# A nanobody against an Enterobacterales cupin

The nanobody covers a surface of this Enterobacterales cupin that is built mostly from β-strands, with contributions from loops and the C-terminal end. Hydrophobic side chains lie among acidic and basic ones, and all three of the binder's complementarity-determining regions (CDRs) reach them.

Target sequence: MYRDIYFFDGRSVIRNFQDEYDNLVTFGFMVKGKYRWLAETTEHFRIYSGEAYFIIEGKRTLVQSGDEIIVPKNLTFEVEVTEHLDYRCFYD

Starting nanobody: QVQLVESGGGLVQAGDSLTLSCAASGRTSFVLIMGWFRQHPGKEREFVASILVIRGRTYYADSVKGRFTISRDDVKNMVYLQMNSLKPEDTAVYYCAAAEVLRNRRTAEYYDYWGQGTQVTVSS

The predicted pose of the binder on its target:
Amino acid sequence: MYRDIYFFDGRSVIRNFQDEYDNLVTFGFMVKGKYRWLAETTEHFRIYSGEAYFIIEGKRTLVQSGDEIIVPKNLTFEVEVTEHLDYRCFYD
Amino acid sequence: QVQLVESGGGLVQAGDSLTLSCAASGRTSFVLIMGWFRQHPGKEREFVASILVIRGRTYYADSVKGRFTISRDDVKNMVYLQMNSLKPEDTAVYYCAAAEVLRNRRTAEYYDYWGQGTQVTVSS
Repeated sequence: MYRDIYFFDGRSVIRNFQDEYDNLVTFGFMVKGKYRWLAETTEHFRIYSGEAYFIIEGKRTLVQSGDEIIVPKNLTFEVEVTEHLDYRCFYD
Repeated sequence: QVQLVESGGGLVQAGDSLTLSCAASGRTSFVLIMGWFRQHPGKEREFVASILVIRGRTYYADSVKGRFTISRDDVKNMVYLQMNSLKPEDTAVYYCAAAEVLRNRRTAEYYDYWGQGTQVTVSS
């Protein structure tokens, strides 16, 4: 069920939903650009479309449509979006 | 940065069961998927089973579906492969593998970390 929507600097939007087990699911979108985020909980990204580099503790990793990656909790990480990124995020 | 150590291999007879274990250590918080591959003599590694670290979704090769079960103990950072109804064709070196990025869960080339392997031999 739809819960809320957040806009970030006109460049990113997230739409939060809860499934039937009350688990948070984020439908997110980032336009091309560079972002810095904090993972307050472990975040499991699934890339629906687009292309980006995730920079986590200095390691730069390319992700594209269909790829999945994890960001451990309590880390600040960067995302360099090279093609507008449509993604889903799941939480532990 | 991630070390994987397999155990539990051995010699068994057809129809027997065997449990393989894989202990993970190091920077395991970045691991998205863990799995098992096996290698028959003179062949390339083939996919057996894998499990997502978050929420535990599992995947199996058709040749082992219904006989093998993969599971994970998150607290101990252990992955298990329960192998039931073993057949001589299951004879292989079994490898534990892990990846930080999931691109293709069935393709060995996309796994970043590997154990040393453990021999499973199923005699008729």

The structures and outcomes described here come from computed predictions, not from measurements. Numbering runs sequentially along each chain and follows no antibody scheme.

At the start, CDR1 places Phe30 against the target's Ile56, Glu57, Pro72 and Leu75, while CDR2 reaches target Ile70 and Phe90. CDR3 runs along the target strand containing Glu68, with salt bridges from binder Glu100 to target Lys59 and from binder Arg103 to target Asp67. Each round mutates the running best, and only improvements are carried forward.

## CDR3 away from the contact surface

Round 1 introduces T107R, which is predicted to boost binding and becomes the running best. Neither threonine nor arginine at this CDR3 position touches the target steadily. Elsewhere, binder Leu32 gains contact with target Ile69, and binder Ile54 with target His44 and Asp92, so the benefit may be indirect.

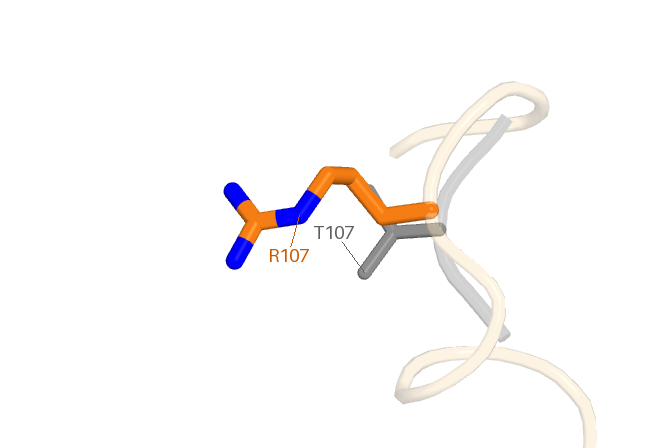
T107R, with no target residue near enough to draw; close-ups show the old side chain in gray, the new one in orange and target residues in blue. These views use one predicted model apiece and draw its polar contacts as dashes; the discussion ignores those that don't recur across predictions.

## CDR1 and the surface around target Pro72

In round 2, S29Y is predicted to diminish binding. Serine and tyrosine both rest against target Pro72, so the aromatic ring adds bulk without finding a new partner. The contacts do not otherwise explain the loss.

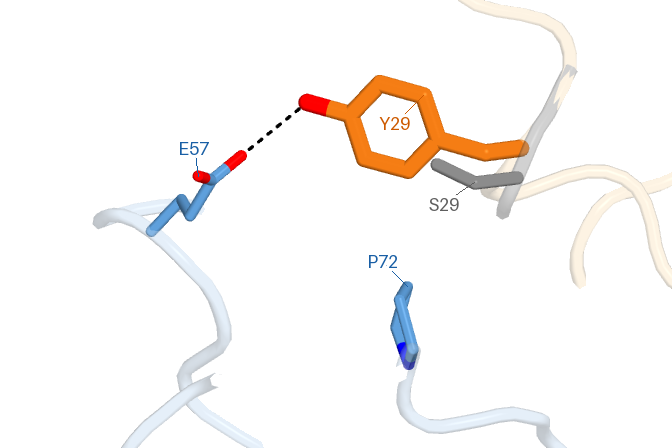
S29Y beside target Glu57 and Pro72.

Round 3 pairs F30N with L32F, and the prediction is diminished binding. Asn30 keeps target Pro72 but gives up Ile56, Glu57 and Leu75, while Phe32 retains leucine's partners, target His44, Glu68, Ile69 and Ile70. Binder Val101 picks up target Asp67, and binder Ile54 leaves His44. Losing the ring at position 30 is a plausible cause, but the two mutations are not separated.

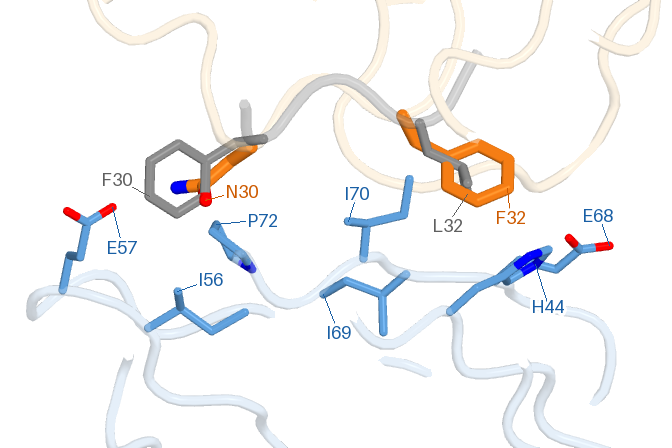
F30N and L32F with target residues including His44, Ile56, Ile70 and Pro72.

## Across the strands, from Glu68 to Phe90

I54K, in round 4, is predicted to diminish binding. In CDR2, Ile54 lies against target His44, Ile70 and Asp92; with lysine, the nanobody cannot be placed reliably. Even with an aspartate nearby, this partly hydrophobic site may be a costly place to bury a charge.

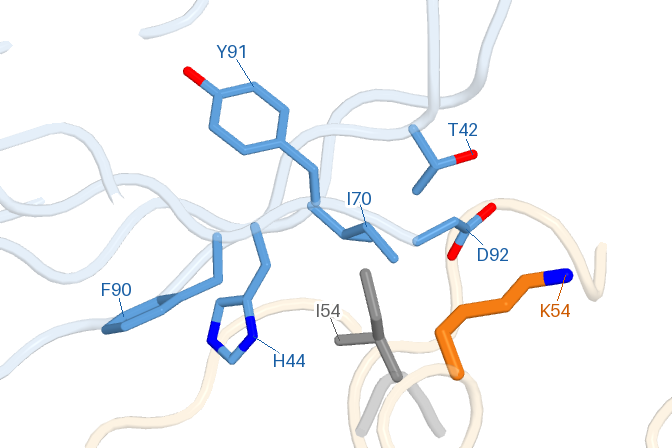
I54K among target Thr42, His44, Ile70, Phe90, Tyr91 and Asp92.

Round 5 makes L102N in CDR3, a mutation expected to diminish binding. Asparagine preserves leucine's packing and backbone-to-backbone hydrogen bond with target Glu68, and adds another hydrogen bond to that residue. The extra bond may not repay the cost of stripping water from a polar amide.

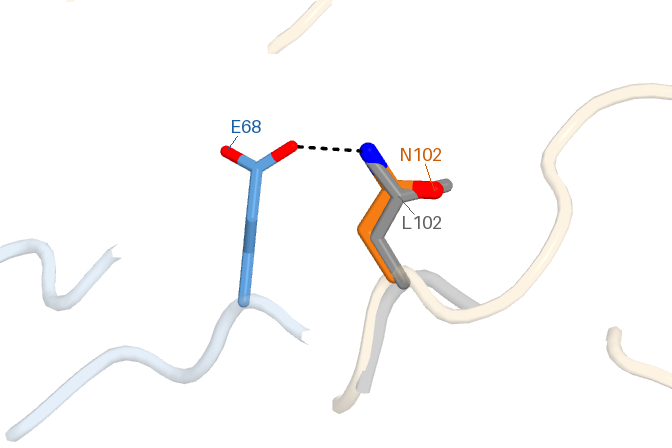
L102N next to target Glu68.

With F30G in round 6, predicted binding diminishes. The phenylalanine spans target Ile56, Glu57, Pro72 and Leu75, whereas the glycine variant has no dependable docked structure. Glycine removes the ring and frees the backbone, and either could unsettle CDR1.

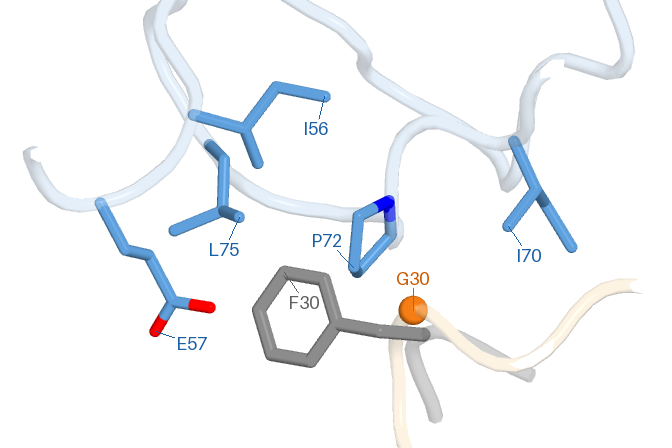
F30G with target Ile56, Glu57, Ile70, Pro72 and Leu75.

Round 7 tries V31A, which is predicted to diminish binding sharply. Binder Val31 only grazes target Ile70, yet alanine leaves the whole arrangement uncertain. Direct contacts do not account for so large an effect; valine may support the shape of CDR1.

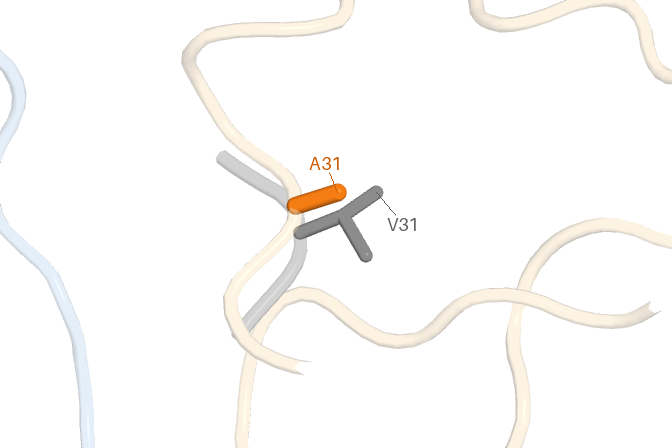
V31A, with no target residue close enough to show.

The CDR2 mutation R55N, in round 8, greatly diminishes predicted binding. In the running best, Arg55 forms a salt bridge with target Asp19 and leans on Phe90. The asparagine variant yields no trustworthy complex, perhaps because a short, neutral side chain supplies neither the charge nor the reach.

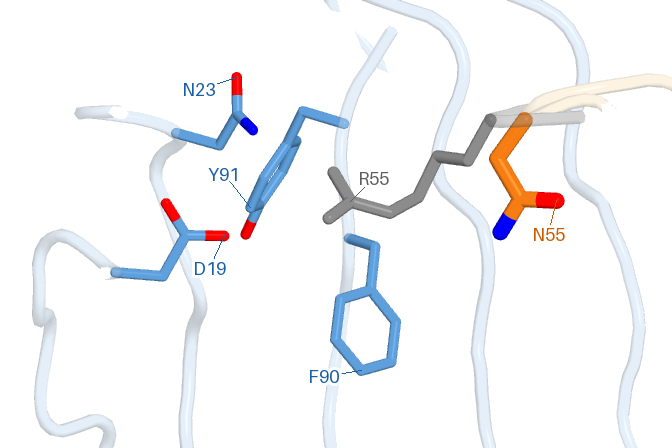
R55N near target Asp19, Asn23, Phe90 and Tyr91.

Round 9 brings L102Y, and binding is predicted to diminish steeply. Leucine fits against target Glu68 while their backbones hydrogen bond, but with tyrosine the placement is unresolved. The large ring may crowd that close approach.

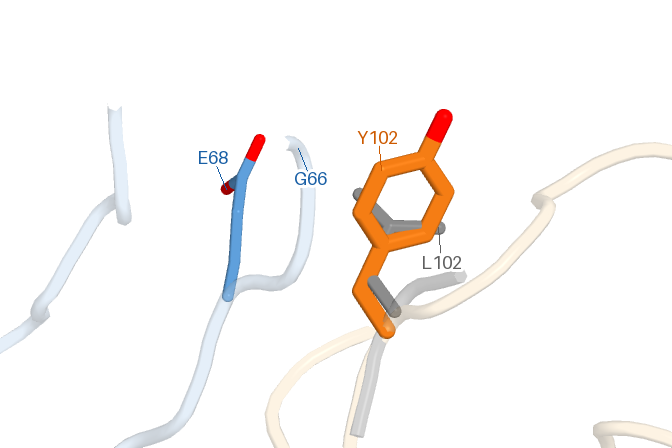
L102Y beside target Gly66 and Glu68.

In round 10, R103S is expected to diminish binding. This CDR3 arginine pairs with target Asp67, packs against it and hydrogen bonds to the backbone of Leu62. Serine is probably too short to do the same, although its model is too uncertain to show contacts.

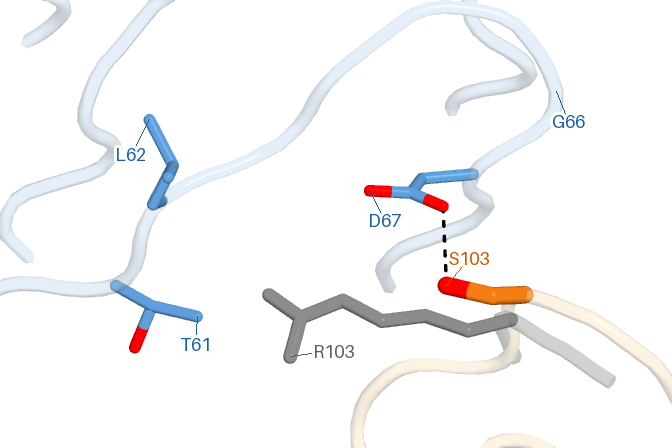
R103S with target Thr61, Leu62, Gly66 and Asp67.

Round 11 combines F30W and L32N, which together are predicted to diminish binding severely. Beforehand, binder Phe30 covers the target patch around Ile56 and Leu75, and binder Leu32 the patch around Ile69 and Ile70; afterward, no reliable pose emerges. An oversized ring, a polar group among hydrophobic neighbors, or both could be responsible.

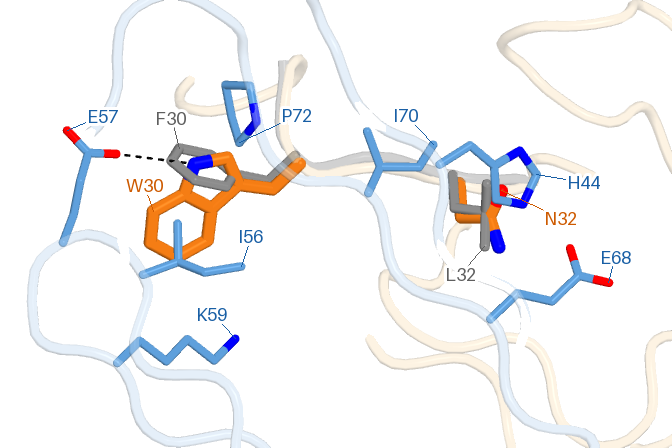
F30W and L32N with target residues including His44, Ile56, Glu68, Ile70 and Pro72.

For I54R in round 12, the prediction is strongly diminished binding. Isoleucine's contacts with target His44, Ile70 and Asp92 give way to an ill-defined complex. Taken with the lysine result, this suggests the site accommodates long, positive side chains poorly.

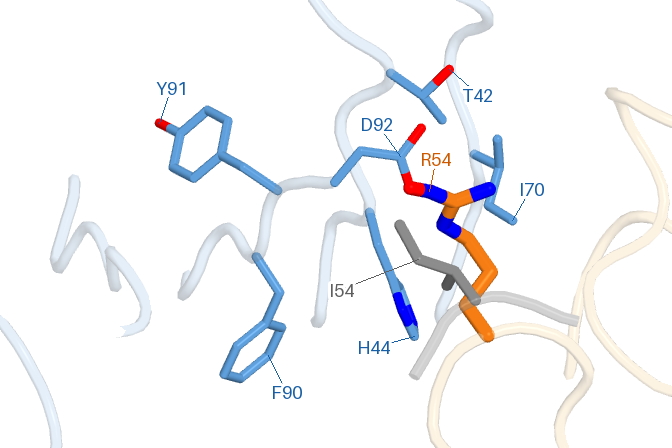
I54R among target Thr42, His44, Ile70, Phe90, Tyr91 and Asp92.

Round 13 tests R55W, which is predicted to diminish binding. Tryptophan stays against target Phe90 and hydrogen bonds to His44, but the Asp19 salt bridge disappears, and binder Leu32 loses target Ile69. Retained packing may explain why the penalty is milder than with asparagine, while both results point to a role for arginine's charge.

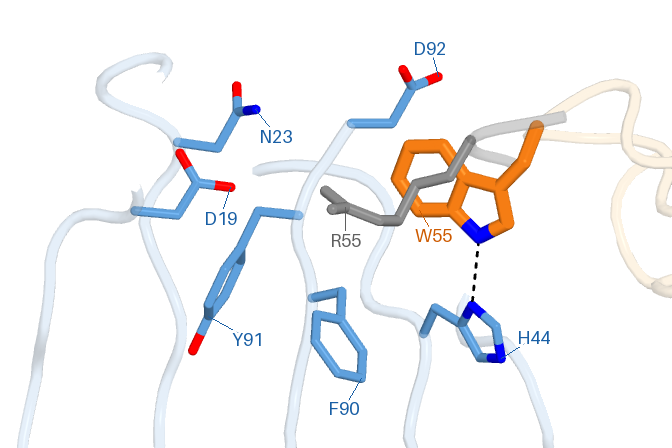
R55W with target residues including Asp19, His44 and Phe90.

## CDR1 between target Glu57 and His44

In round 14, S29E and L32I together are predicted to boost binding, and both join T107R in the running best. Glu29 touches target Pro72 as serine does, and Ile32 keeps target His44, Glu68, Ile69 and Ile70. The gains appear in CDR2, where Leu52 meets target His44 and Arg55 meets target Asn23. The nanobody may sit a little differently, but neither mutation can be credited alone.

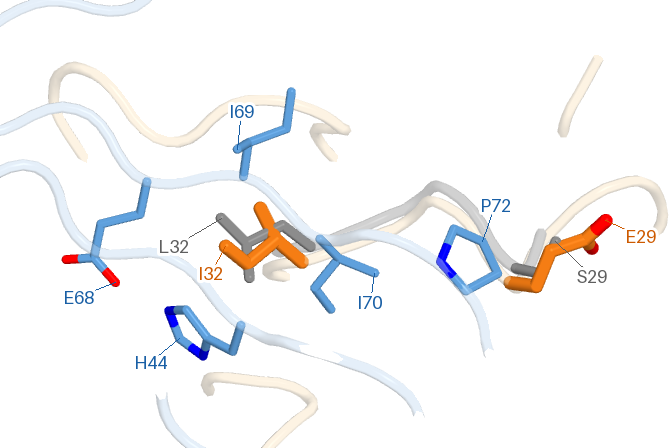
S29E and L32I with target His44, Glu68, Ile69, Ile70 and Pro72.

R27L follows in round 15 and diminishes predicted binding. Binder Arg27 forms a salt bridge with target Glu57, whereas leucine finds no lasting partner; binder Ile54 also loses target His44. The charge pair probably helps secure this end of CDR1.

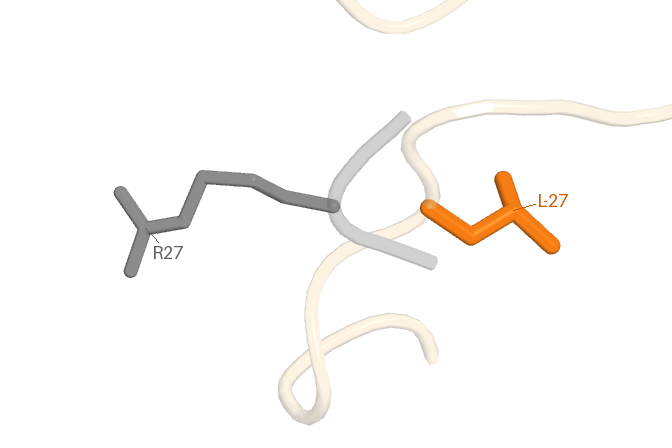
R27L, with the old binder laid onto the new pose and no target residue near enough to draw.

Round 16 makes I32W, and binding is expected to diminish greatly. Isoleucine nestles against target His44 and the strand from Glu68 to Ile70, while the tryptophan variant has no credible placement. The indole is likely too large for a space that suits leucine and isoleucine.

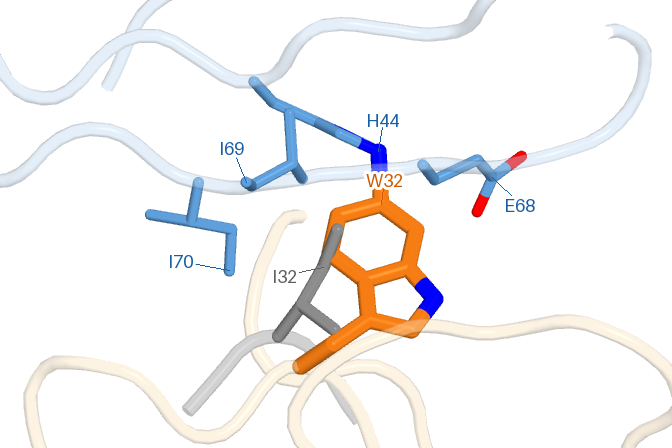
I32W against target His44, Glu68, Ile69 and Ile70.

## The CDR3 strand pairing and the CDR2 patch

Round 17 introduces L102I, which is predicted to boost binding substantially and enters the running best. Ile102 keeps the packing and backbone hydrogen bond with target Glu68. Binder Arg105 now forms a salt bridge with that glutamate, and binder Ile54 reaches target Tyr91. Unlike leucine, asparagine and tyrosine, isoleucine branches at its β-carbon, which favors an extended backbone and may help align CDR3 with the target strand.

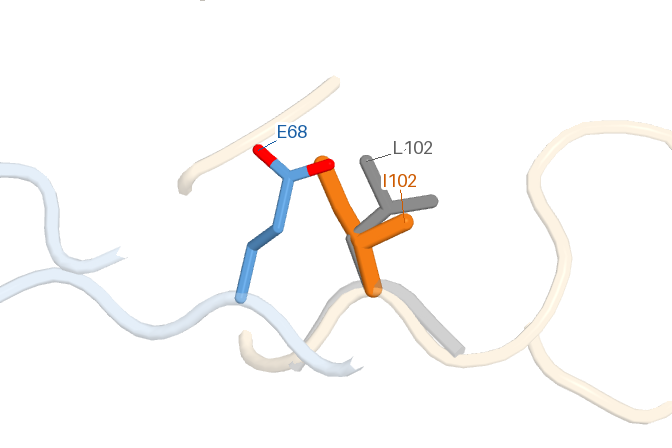
L102I next to target Glu68.

In round 18, I54L and R103N jointly diminish predicted binding by a wide margin. In the running best, Ile54 contacts target Thr42, His44, Ile70 and Phe90 through Asp92, while Arg103 holds target Asp67 and the Leu62 backbone. The double mutant cannot be positioned with confidence. R103S makes the loss of arginine a reasonable suspect, but the contribution of I54L is unknown.

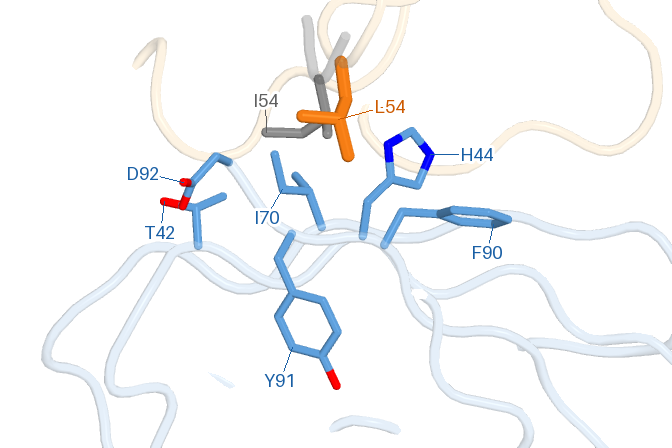
I54L among target Thr42, His44, Ile70, Phe90, Tyr91 and Asp92.

## The whole interface

The best design overall comes from round 17 and carries S29E, L32I, L102I and T107R. It is predicted to bind far better than the starting nanobody, and its interface is modelled with confidence.

Final nanobody: QVQLVESGGGLVQAGDSLTLSCAASGRTEFVIIMGWFRQHPGKEREFVASILVIRGRTYYADSVKGRFTISRDDVKNMVYLQMNSLKPEDTAVYYCAAAEVIRNRRRAEYYDYWGQGTQVTVSS

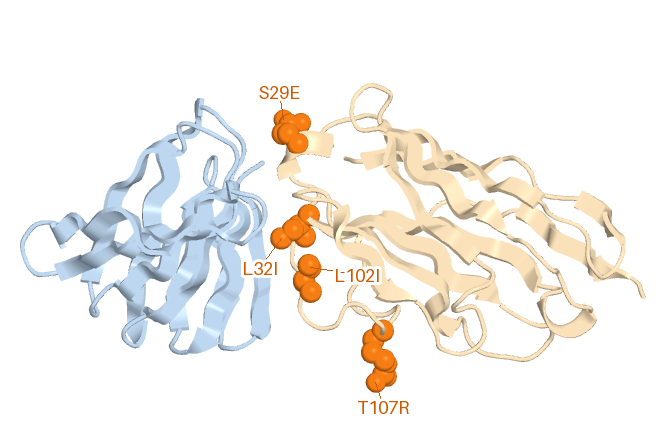
The final complex, with the target in pale blue, the binder in pale orange and side chains that differ from the start as orange spheres.

The predictions favor a binder with closely fitted hydrophobic side chains: Phe30 against target Ile56, Pro72 and Leu75, a medium-sized aliphatic residue at position 32, and Ile54 beside target His44 and Ile70. Position 102 does best with isoleucine, its backbone paired with target Glu68. Binder Val31 is worth keeping despite its marginal contact.

Around that packing, they favor binder arginines facing the target's acids: Arg27 to Glu57, Arg55 to Asp19 and Arg103 to Asp67. The salt bridges from binder Arg105 and Glu100 appear in the final model but are not tested by mutation.

The changes to avoid, by these predictions, are removing the arginines at 27, 55 or 103, shrinking Phe30 or Val31, putting a positive charge at 54 or asparagine at 102, and adding large aromatic rings at 29, 32 or 102.